Nanobody design against a Rotaria protein

The target is the replication factor-A protein 1 N-terminal domain-containing protein from Rotaria, possibly just one domain of it.

Target sequence: MHDVFISDRFNMSGQRLTTGALLRYLRGNSSEKAILQVVGIKTIDSKTDDPSVSAKRYRLMLSDGKSTFSSCMLGTQMNQLIEMNSLKENSIVRIDRVMVNAIDKQTGRVMLMLYELEVLQSDSERIGDPVALPLTDIINNGNNNTNRSETNDNNQTSTTTGKKNSC

Starting nanobody, numbered sequentially along the chain: QVQLQESGGGLVQAGGSLRLSCAASGRATRMMNIGWYRQAPGKERELVATIMGYSYAFYADSVRGRFTIARDNAKNTVYLQMNSLNPEDTAVYYCNAWLIVGTSETIFDYWGQGTQVTVSS

Backbone model:
């Protein structure tokens, strides 16, 4: 029984993904320069009637080896990485600058804006068997410990005024 | 829908300044990602600056330190203050606003008509 060994976070060239980084980004820890795998690229359908502009936008699905997240937008200044086939499905990247953008406060939907990244390896095999991050892990439970100061036994009174989520 | 109208372009001498405005009409665009792009003759359209959320801004390296993007949510307007202009800044400048629909992964993407900026030496 060795299925644990085939789910490691390395590819055949020895690249290692930064496990857990997707959730940390989504919870506002955007200073980390995580190594991730691109497991999907989609050209975004634009709903506009302005035919004079053909600004392409690319949405990436990223993997940290354990989890995936599909709402990652590539900054348009990096579009040529995809168009020159340097950044493609299964590429290994290092994220140098990322921000969380809230799309809908009522539902808690967010996206990651990828402003700077470096392609570390253009071709790779798929690493691990990652699964999509559950929405419940993204929304409020990411700040559980911050909201539950443990001053006494049971305290729900951690002040929620911390700015740990603002990026 | 959202319509974007740029203004503030024109002819200016090198070293001068201009302030571009992008007025949005229609739905409130408070949560949209709003930015400025430019396109010089014979070149691809390129990102100049973008503002997202409350006051977070990103700038292309070629304009960092000279340009400032700012949002006035009460007026639904985004400004691009351009200082220390040089001839390489000559281009048509476009305002762009976009957002992802909360119930789908479809993007609504809006563009202005563009405003010409010409910097003479």

All structures and binding effects here are computed predictions, not measurements.

Step 1. The binder's Y56, in CDR2, rests against the target's M99. Does the Y56R variant outperform the starting design? Result: Yes, it is predicted to bind better, and it becomes the working design. R56 only grazes M99, so its own contacts do not explain the gain. The binder shifts on the target, and the benefit may come from that new seating.

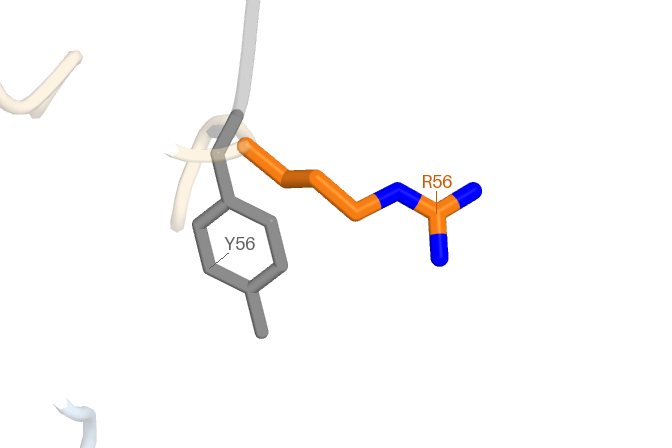
Y56R, with the old binder laid onto the new pose and no target residue near enough to draw; close-ups show old side chains in gray, new ones in orange and target residues in blue. The close-ups each come from a single predicted structure, whose polar contacts are dashed; the text counts only contacts that most of the models share.

Step 2. In CDR3, F108 lies against the target's K47. Does F108Y reduce affinity? Result: No, predicted affinity seems steady, and the swap is not kept. Y108 covers K47 as before, while the binder's L47 picks up contact with the target's Q77. The shared ring probably does the work, with little use for the added hydroxyl.

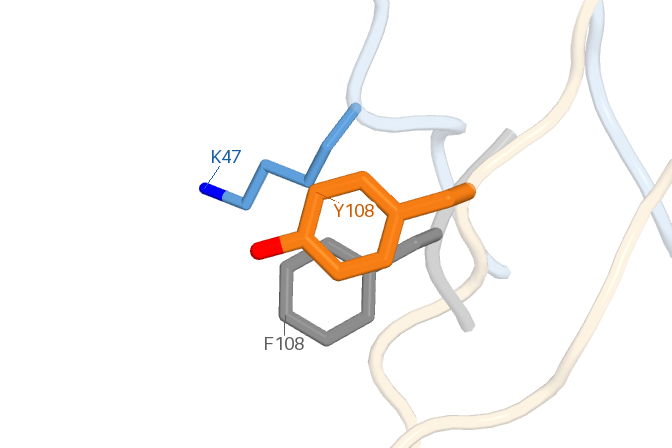
F108Y beside the target's K47.

Step 3. Y54 in CDR2 leans on the target's K105, and N96 in CDR3 hydrogen-bonds to the target's R57. What would you expect from Y54W with N96P? Result: Expect much weaker binding, so both swaps are dropped. The variant has no reliable modelled placement. Proline may distort the base of CDR3, or tryptophan may be too bulky, but their effects cannot be separated.

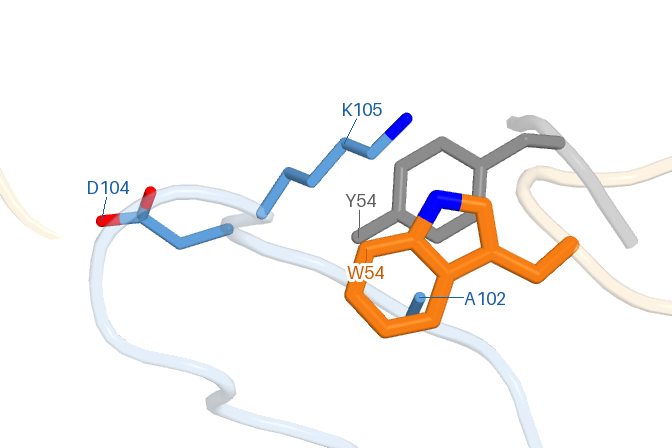
Y54W, with the variant laid onto the earlier pose near the target's A102, D104 and K105.

Step 4. F58 in CDR2 sits against the target's R97, M99 and Y115, while T103 in CDR3 only brushes the target's R109. Does F58D with T103I outperform the working design? Result: No, it is predicted to underperform and is set aside. D58 forms a salt bridge with R97 but gives up the ring's packing, and I103 remains marginal. The binder's E44 also gains a hydrogen bond to the target's Q80. The new polar contacts may not repay the lost packing, though T103I could share the blame.

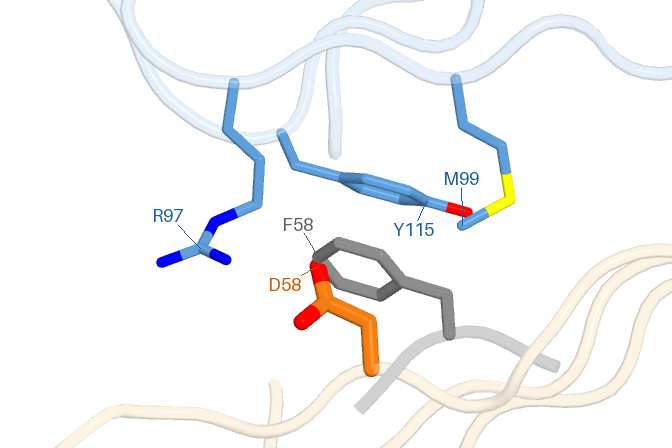
F58D with the target's R97, M99 and Y115.

Step 5. The binder's M52, in CDR2, nestles against the target's M99, N101 and M113. Does M52N reduce affinity? Result: No, predicted affinity increases, and this becomes the working design. N52 gives up M113 but stays against M99 and N101, and it hydrogen-bonds to N101 and the backbone of the target's V100. The binder's M31 and Y54 also gain packing on the target's K105 and N101, respectively. A short amide likely suits this strand because it satisfies polar groups that methionine can only cover.

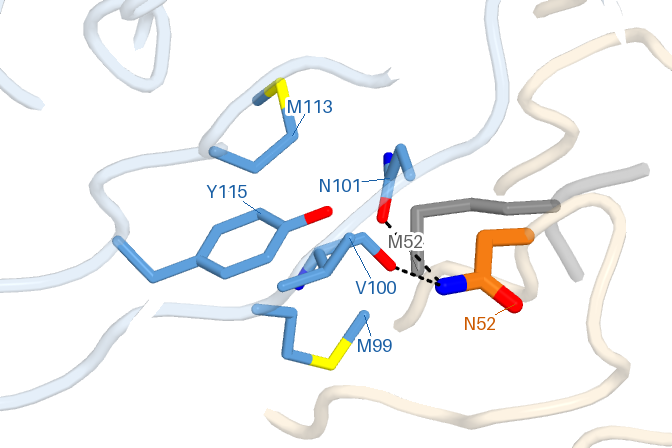
M52N among the target's M99, V100, N101, M113 and Y115.

Step 6. The binder's F58 still spans the target's R97, M99 and Y115. What would you expect from F58I? Result: Expect weaker binding, and phenylalanine stays. I58 reaches M99 and Y115 but not R97, and the binder's N52 stops packing on the target's N101. With aspartate also faring poorly here, the site appears to want a broad, flat ring, and hydrophobicity alone seems insufficient.

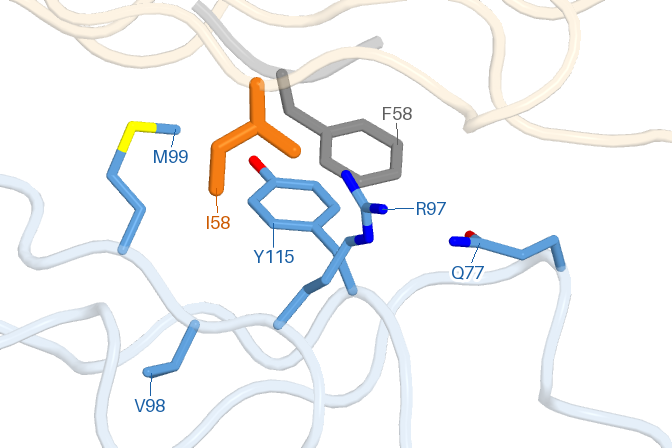
F58I near the target's Q77, R97, V98, M99 and Y115.

Step 7. A57 in CDR2 scarcely meets the target's M99, and T106 in CDR3 rests on the target's K47. Does A57T with T106K outperform the working design? Result: No, its predicted binding is weaker, and neither swap is kept. T57 is as peripheral as alanine was, and K106 finds no lasting partner. Placing one lysine beside another may be unfavorable, although that swap is not tested alone.

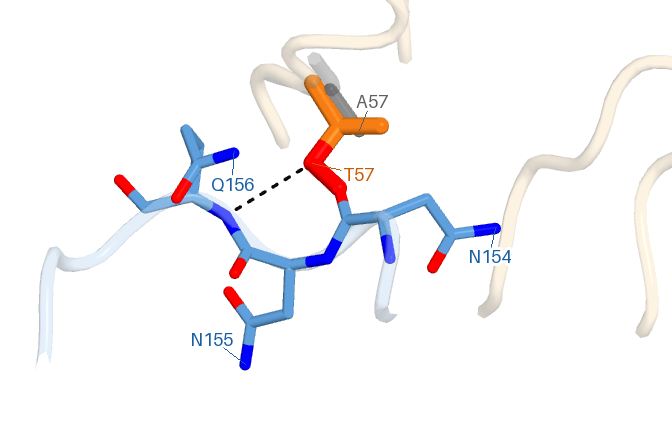
A57T, with the old binder laid onto the new pose, near the target's N154, N155 and Q156.

Step 8. Y59 in CDR2 and S104 in CDR3 make backbone hydrogen bonds to the target's R97 and R59, respectively. Does Y59Q with S104Y reduce affinity? Result: No, computed affinity seems about level, and the working design stands. The pose moves, leaving Q59 in only faint contact with R97. Y104 hydrogen-bonds to the target's S71 and lies against S71, I103 and R109. Its new contacts may offset the lost backbone bonds.

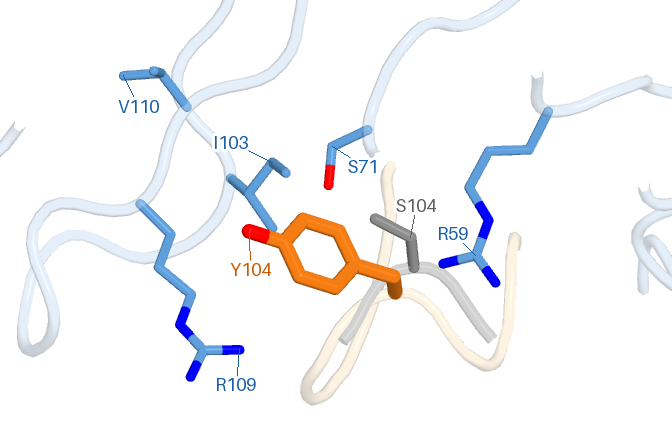
S104Y among the target's R59, S71, I103, R109 and V110.

Step 9. The binder's Y54 now covers the target's V100, N101, A102 and N145. What would you expect from Y54I? Result: Expect binding to weaken, so tyrosine stays. I54 loses that whole patch and merely skims the target's K105. A short, branched side chain probably cannot lie along this surface as tyrosine does.

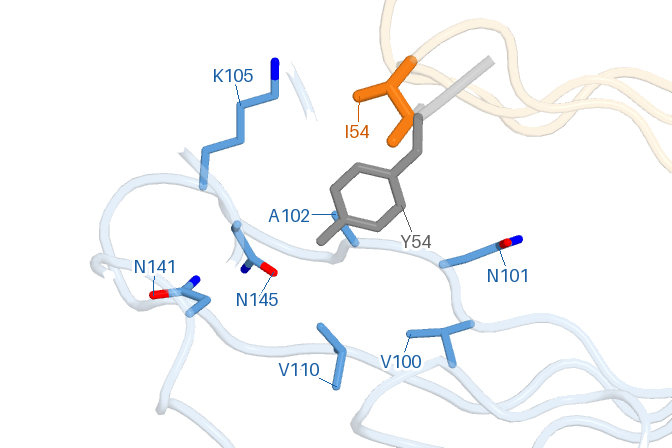
Y54I near the target's V100, N101, A102, K105 and N145.

Step 10. I100 in CDR3 contacts a hydrophobic patch formed by the target's M73, I103 and M111. Does I100V outperform the working design? Result: No, predicted performance is on par, and isoleucine is retained. The pose shifts, and V100 keeps I103 and M111 while losing M73. Reaching M73 from this position therefore seems dispensable.

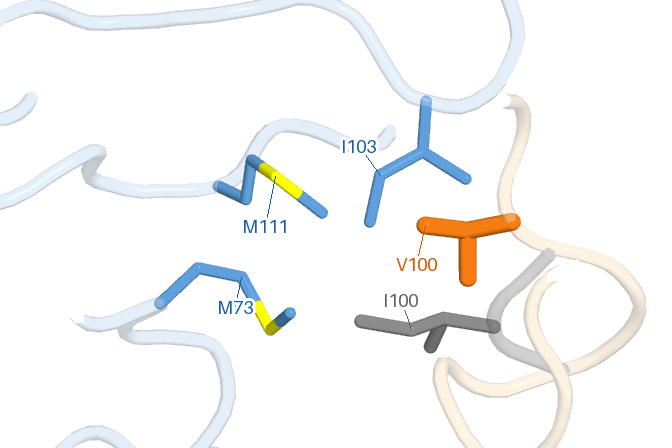
I100V against the target's M73, I103 and M111.

Step 11. The binder's N52 lies against the target's M99 and N101, hydrogen-bonding to N101 and the V100 backbone. Does N52Q reduce affinity? Result: Yes, predicted affinity falls, and the swap is discarded. Q52 loses the hydrogen bonds and hardly reaches N101, and the binder's Y54 also loses its packing there. Glutamine carries the same amide on a longer arm, so the advantage of asparagine probably depends on exact reach.

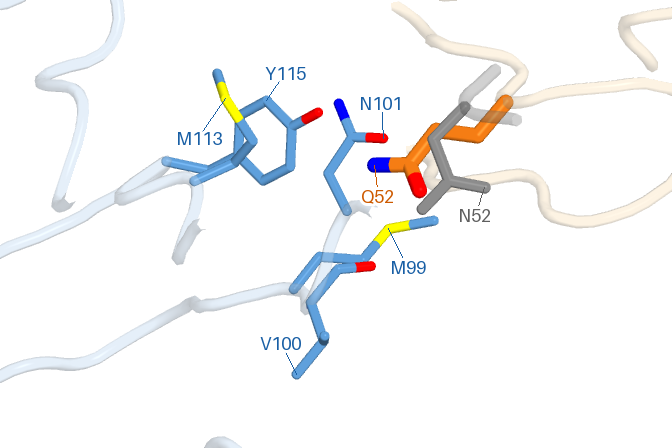
N52Q among the target's M99, V100, N101, M113 and Y115.

Step 12. In CDR3, N96 now only grazes the target's R57, while S104 makes its backbone hydrogen bond to the target's R59. What would you expect from N96D with S104Y? Result: Expect weaker binding, and the working design is unchanged. D96 gains a salt bridge with R57, but Y104 has no stable contact, and the binder's Y54 slips off the target's N101. The tyrosine contacts of step 8 evidently depend on context, and the salt bridge seems unable to make up for the losses.

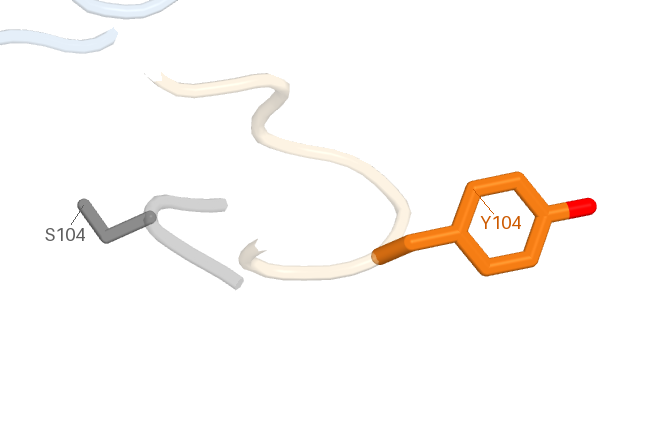
S104Y, with the old binder laid onto the new pose and no target residue near enough to draw.

Step 13. T50 in CDR2 hydrogen-bonds to the target's Y115. Does T50S outperform the working design? Result: No, the two are predicted to bind about equally, so threonine stays. S50 makes the same bond, suggesting that the hydroxyl is the useful part and the methyl group adds little.

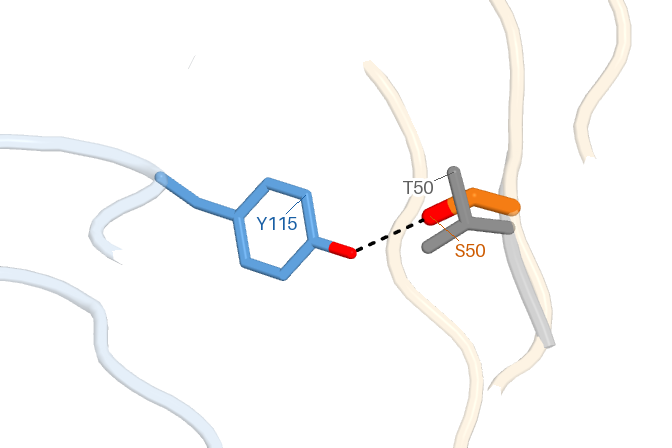
T50S beside the target's Y115.

Step 14. In CDR2, Y54 covers the target's V100, N101, A102 and N145, and F58 covers the target's R97, M99 and Y115. Does Y54F with F58G reduce affinity? Result: Yes, predicted affinity drops sharply, and both swaps are rejected. No dependable pose emerges. Removing the ring at 58 is a plausible cause given step 6, but the missing hydroxyl at 54 may contribute too.

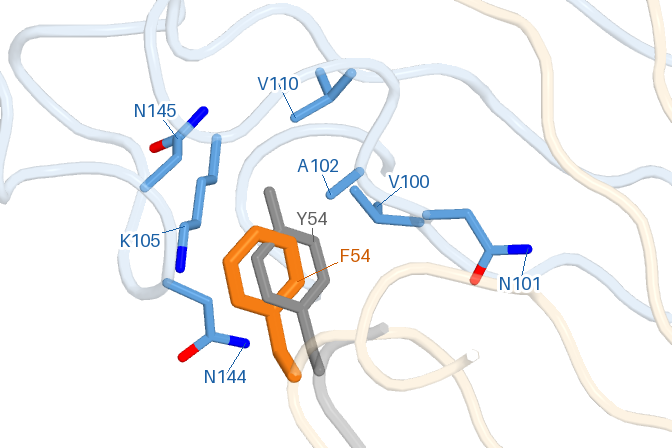
Y54F near the target's V100, N101, A102, K105 and N145.

Step 15. G53 in CDR2 has no lasting target contact, while its neighbor Y54 lies along the target's V100, N101, A102 and N145. What would you expect from G53P with Y54W? Result: Expect a weaker interaction, so neither is carried forward. The binder shifts, with P53 brushing A102 and W54 packing on A102 alone. The binder's N52 also loses its packing on N101. A stiffer turn, a larger ring or both may pry CDR2 away from the strand.

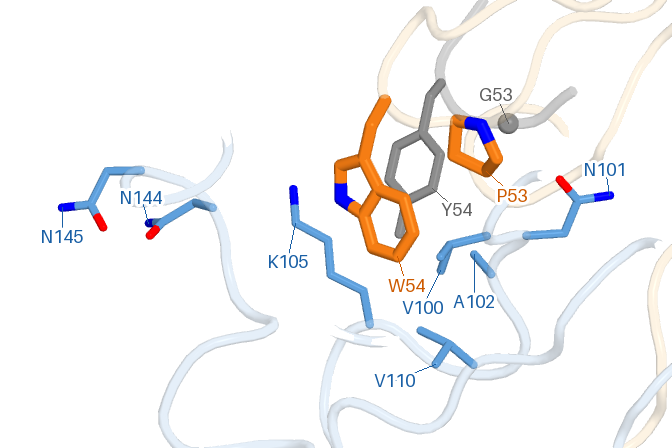
G53P and Y54W near the target's V100, N101, A102, K105 and N145.

Step 16. The backbone of Y59, in CDR2, hydrogen-bonds to the target's R97. Does Y59P outperform the working design? Result: No, it is predicted to bind far worse and is dropped. P59 keeps the bond to R97, so the contacts do not account for the loss. Proline lacks a backbone NH and restricts the chain, so it may disturb the binder's own strand next to F58.

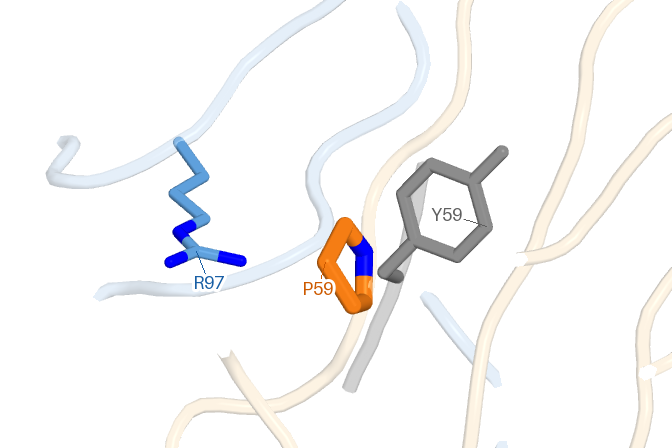
Y59P beside the target's R97.

Step 17. In CDR3, E105 only skims the target's K42 and I44. I107 packs against the target's I44, S46 and R57 and pairs backbone to backbone with the target's K47. Does E105L with I107A reduce affinity? Result: No, predicted affinity rises, and the pair enters the working design. L105 settles on the target's R59 and I103. A107 keeps its S46 and K47 contacts and adds backbone pairing with the target's D45. The binder's T106 now rests on D45, while its D109 gains packing on the target's T48 and backbone pairing with D49. Leucine may supply a hydrophobic anchor while the small alanine lets the strands draw together, but neither can be credited alone.

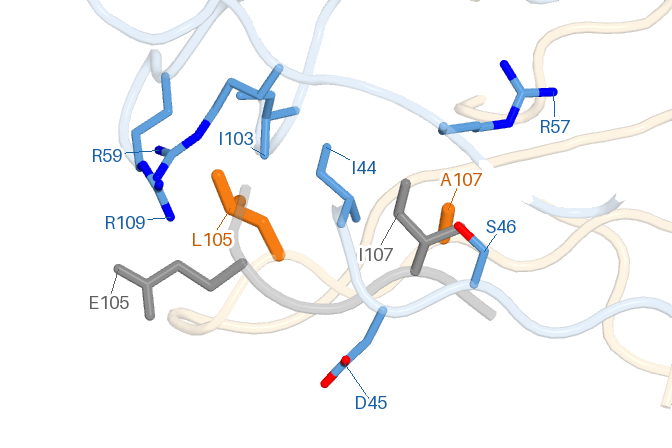
E105L and I107A with the target's I44, D45, S46, R57, R59, I103 and R109.

Step 18. I34 in CDR1 has no stable target contact. D109 in CDR3 pairs with the backbone of the target's K47 and D49, rests on T48 and forms a salt bridge with R57. What would you expect from I34L with D109N? Result: Expect stronger binding, and both swaps are kept. L34 still has no steady partner. N109 retains the pairing and the T48 contact, trading the salt bridge for hydrogen bonds to the target's S46 and the K47 backbone. The binder's Y54 loses contact with the target's K105. An amide can donate hydrogen bonds where a carboxylate cannot, which may suit this strand, though I34L could also help from within the fold.

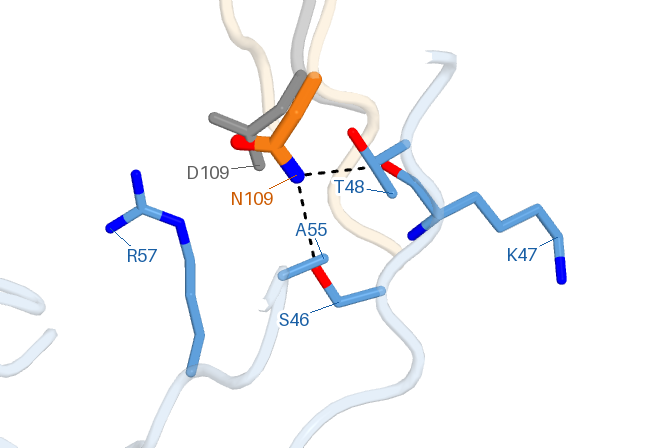
D109N among the target's S46, K47, T48, A55 and R57.

The best design carries I34L, M52N, Y56R, E105L, I107A and D109N. It is predicted to bind far better than the starting nanobody, with a confidently modelled interface.

Final sequence: QVQLQESGGGLVQAGGSLRLSCAASGRATRMMNLGWYRQAPGKERELVATINGYSRAFYADSVRGRFTIARDNAKNTVYLQMNSLNPEDTAVYYCNAWLIVGTSLTAFNYWGQGTQVTVSS

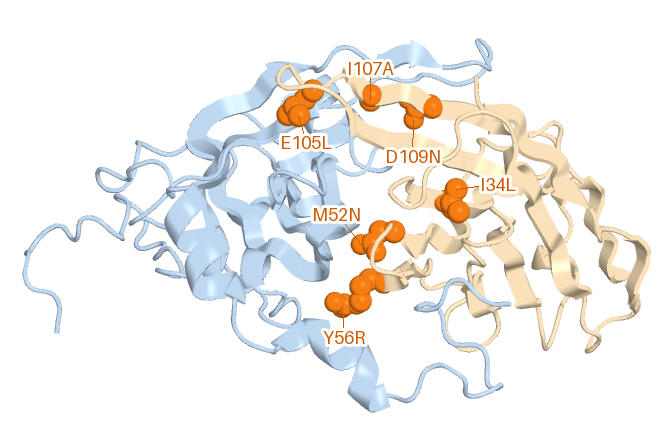
The final complex, with the target in pale blue, the binder in pale orange and the side chains that differ from the start as orange spheres.

The predictions favor a binder that follows the target's strands closely with both CDR2 and CDR3. In CDR2, they favor asparagine at 52 to hydrogen-bond with the target's V100 and N101, tyrosine at 54 along V100 to A102, and phenylalanine at 58 across R97, M99 and Y115. Threonine or serine serves at 50. Arginine is preferred to tyrosine at 56, despite making little contact.

In CDR3, the predictions favor backbone pairing with the target's D45, K47 and D49. The best arrangement has leucine at 105 against the target's R59 and I103, alanine at 107 and asparagine at 109, although each arrives with a partner swap. The binder's W98 stays against the target's R57, M111 and M113 without ever being varied. Isoleucine or valine suits 100, and phenylalanine or tyrosine suits 108.

The predictions argue against longer side chains at 52, isoleucine at 54, losing the ring at 58 and proline at 59. Proline at 53 or 96, tryptophan at 54 and lysine at 106 are suspect, though seen only in pairs. Adding an acid to meet the target's R57 or R97 is not enough by itself, since both variants that gain such a salt bridge are predicted to bind more weakly. Well-fitted packing and neutral hydrogen bonds appear to serve this target better.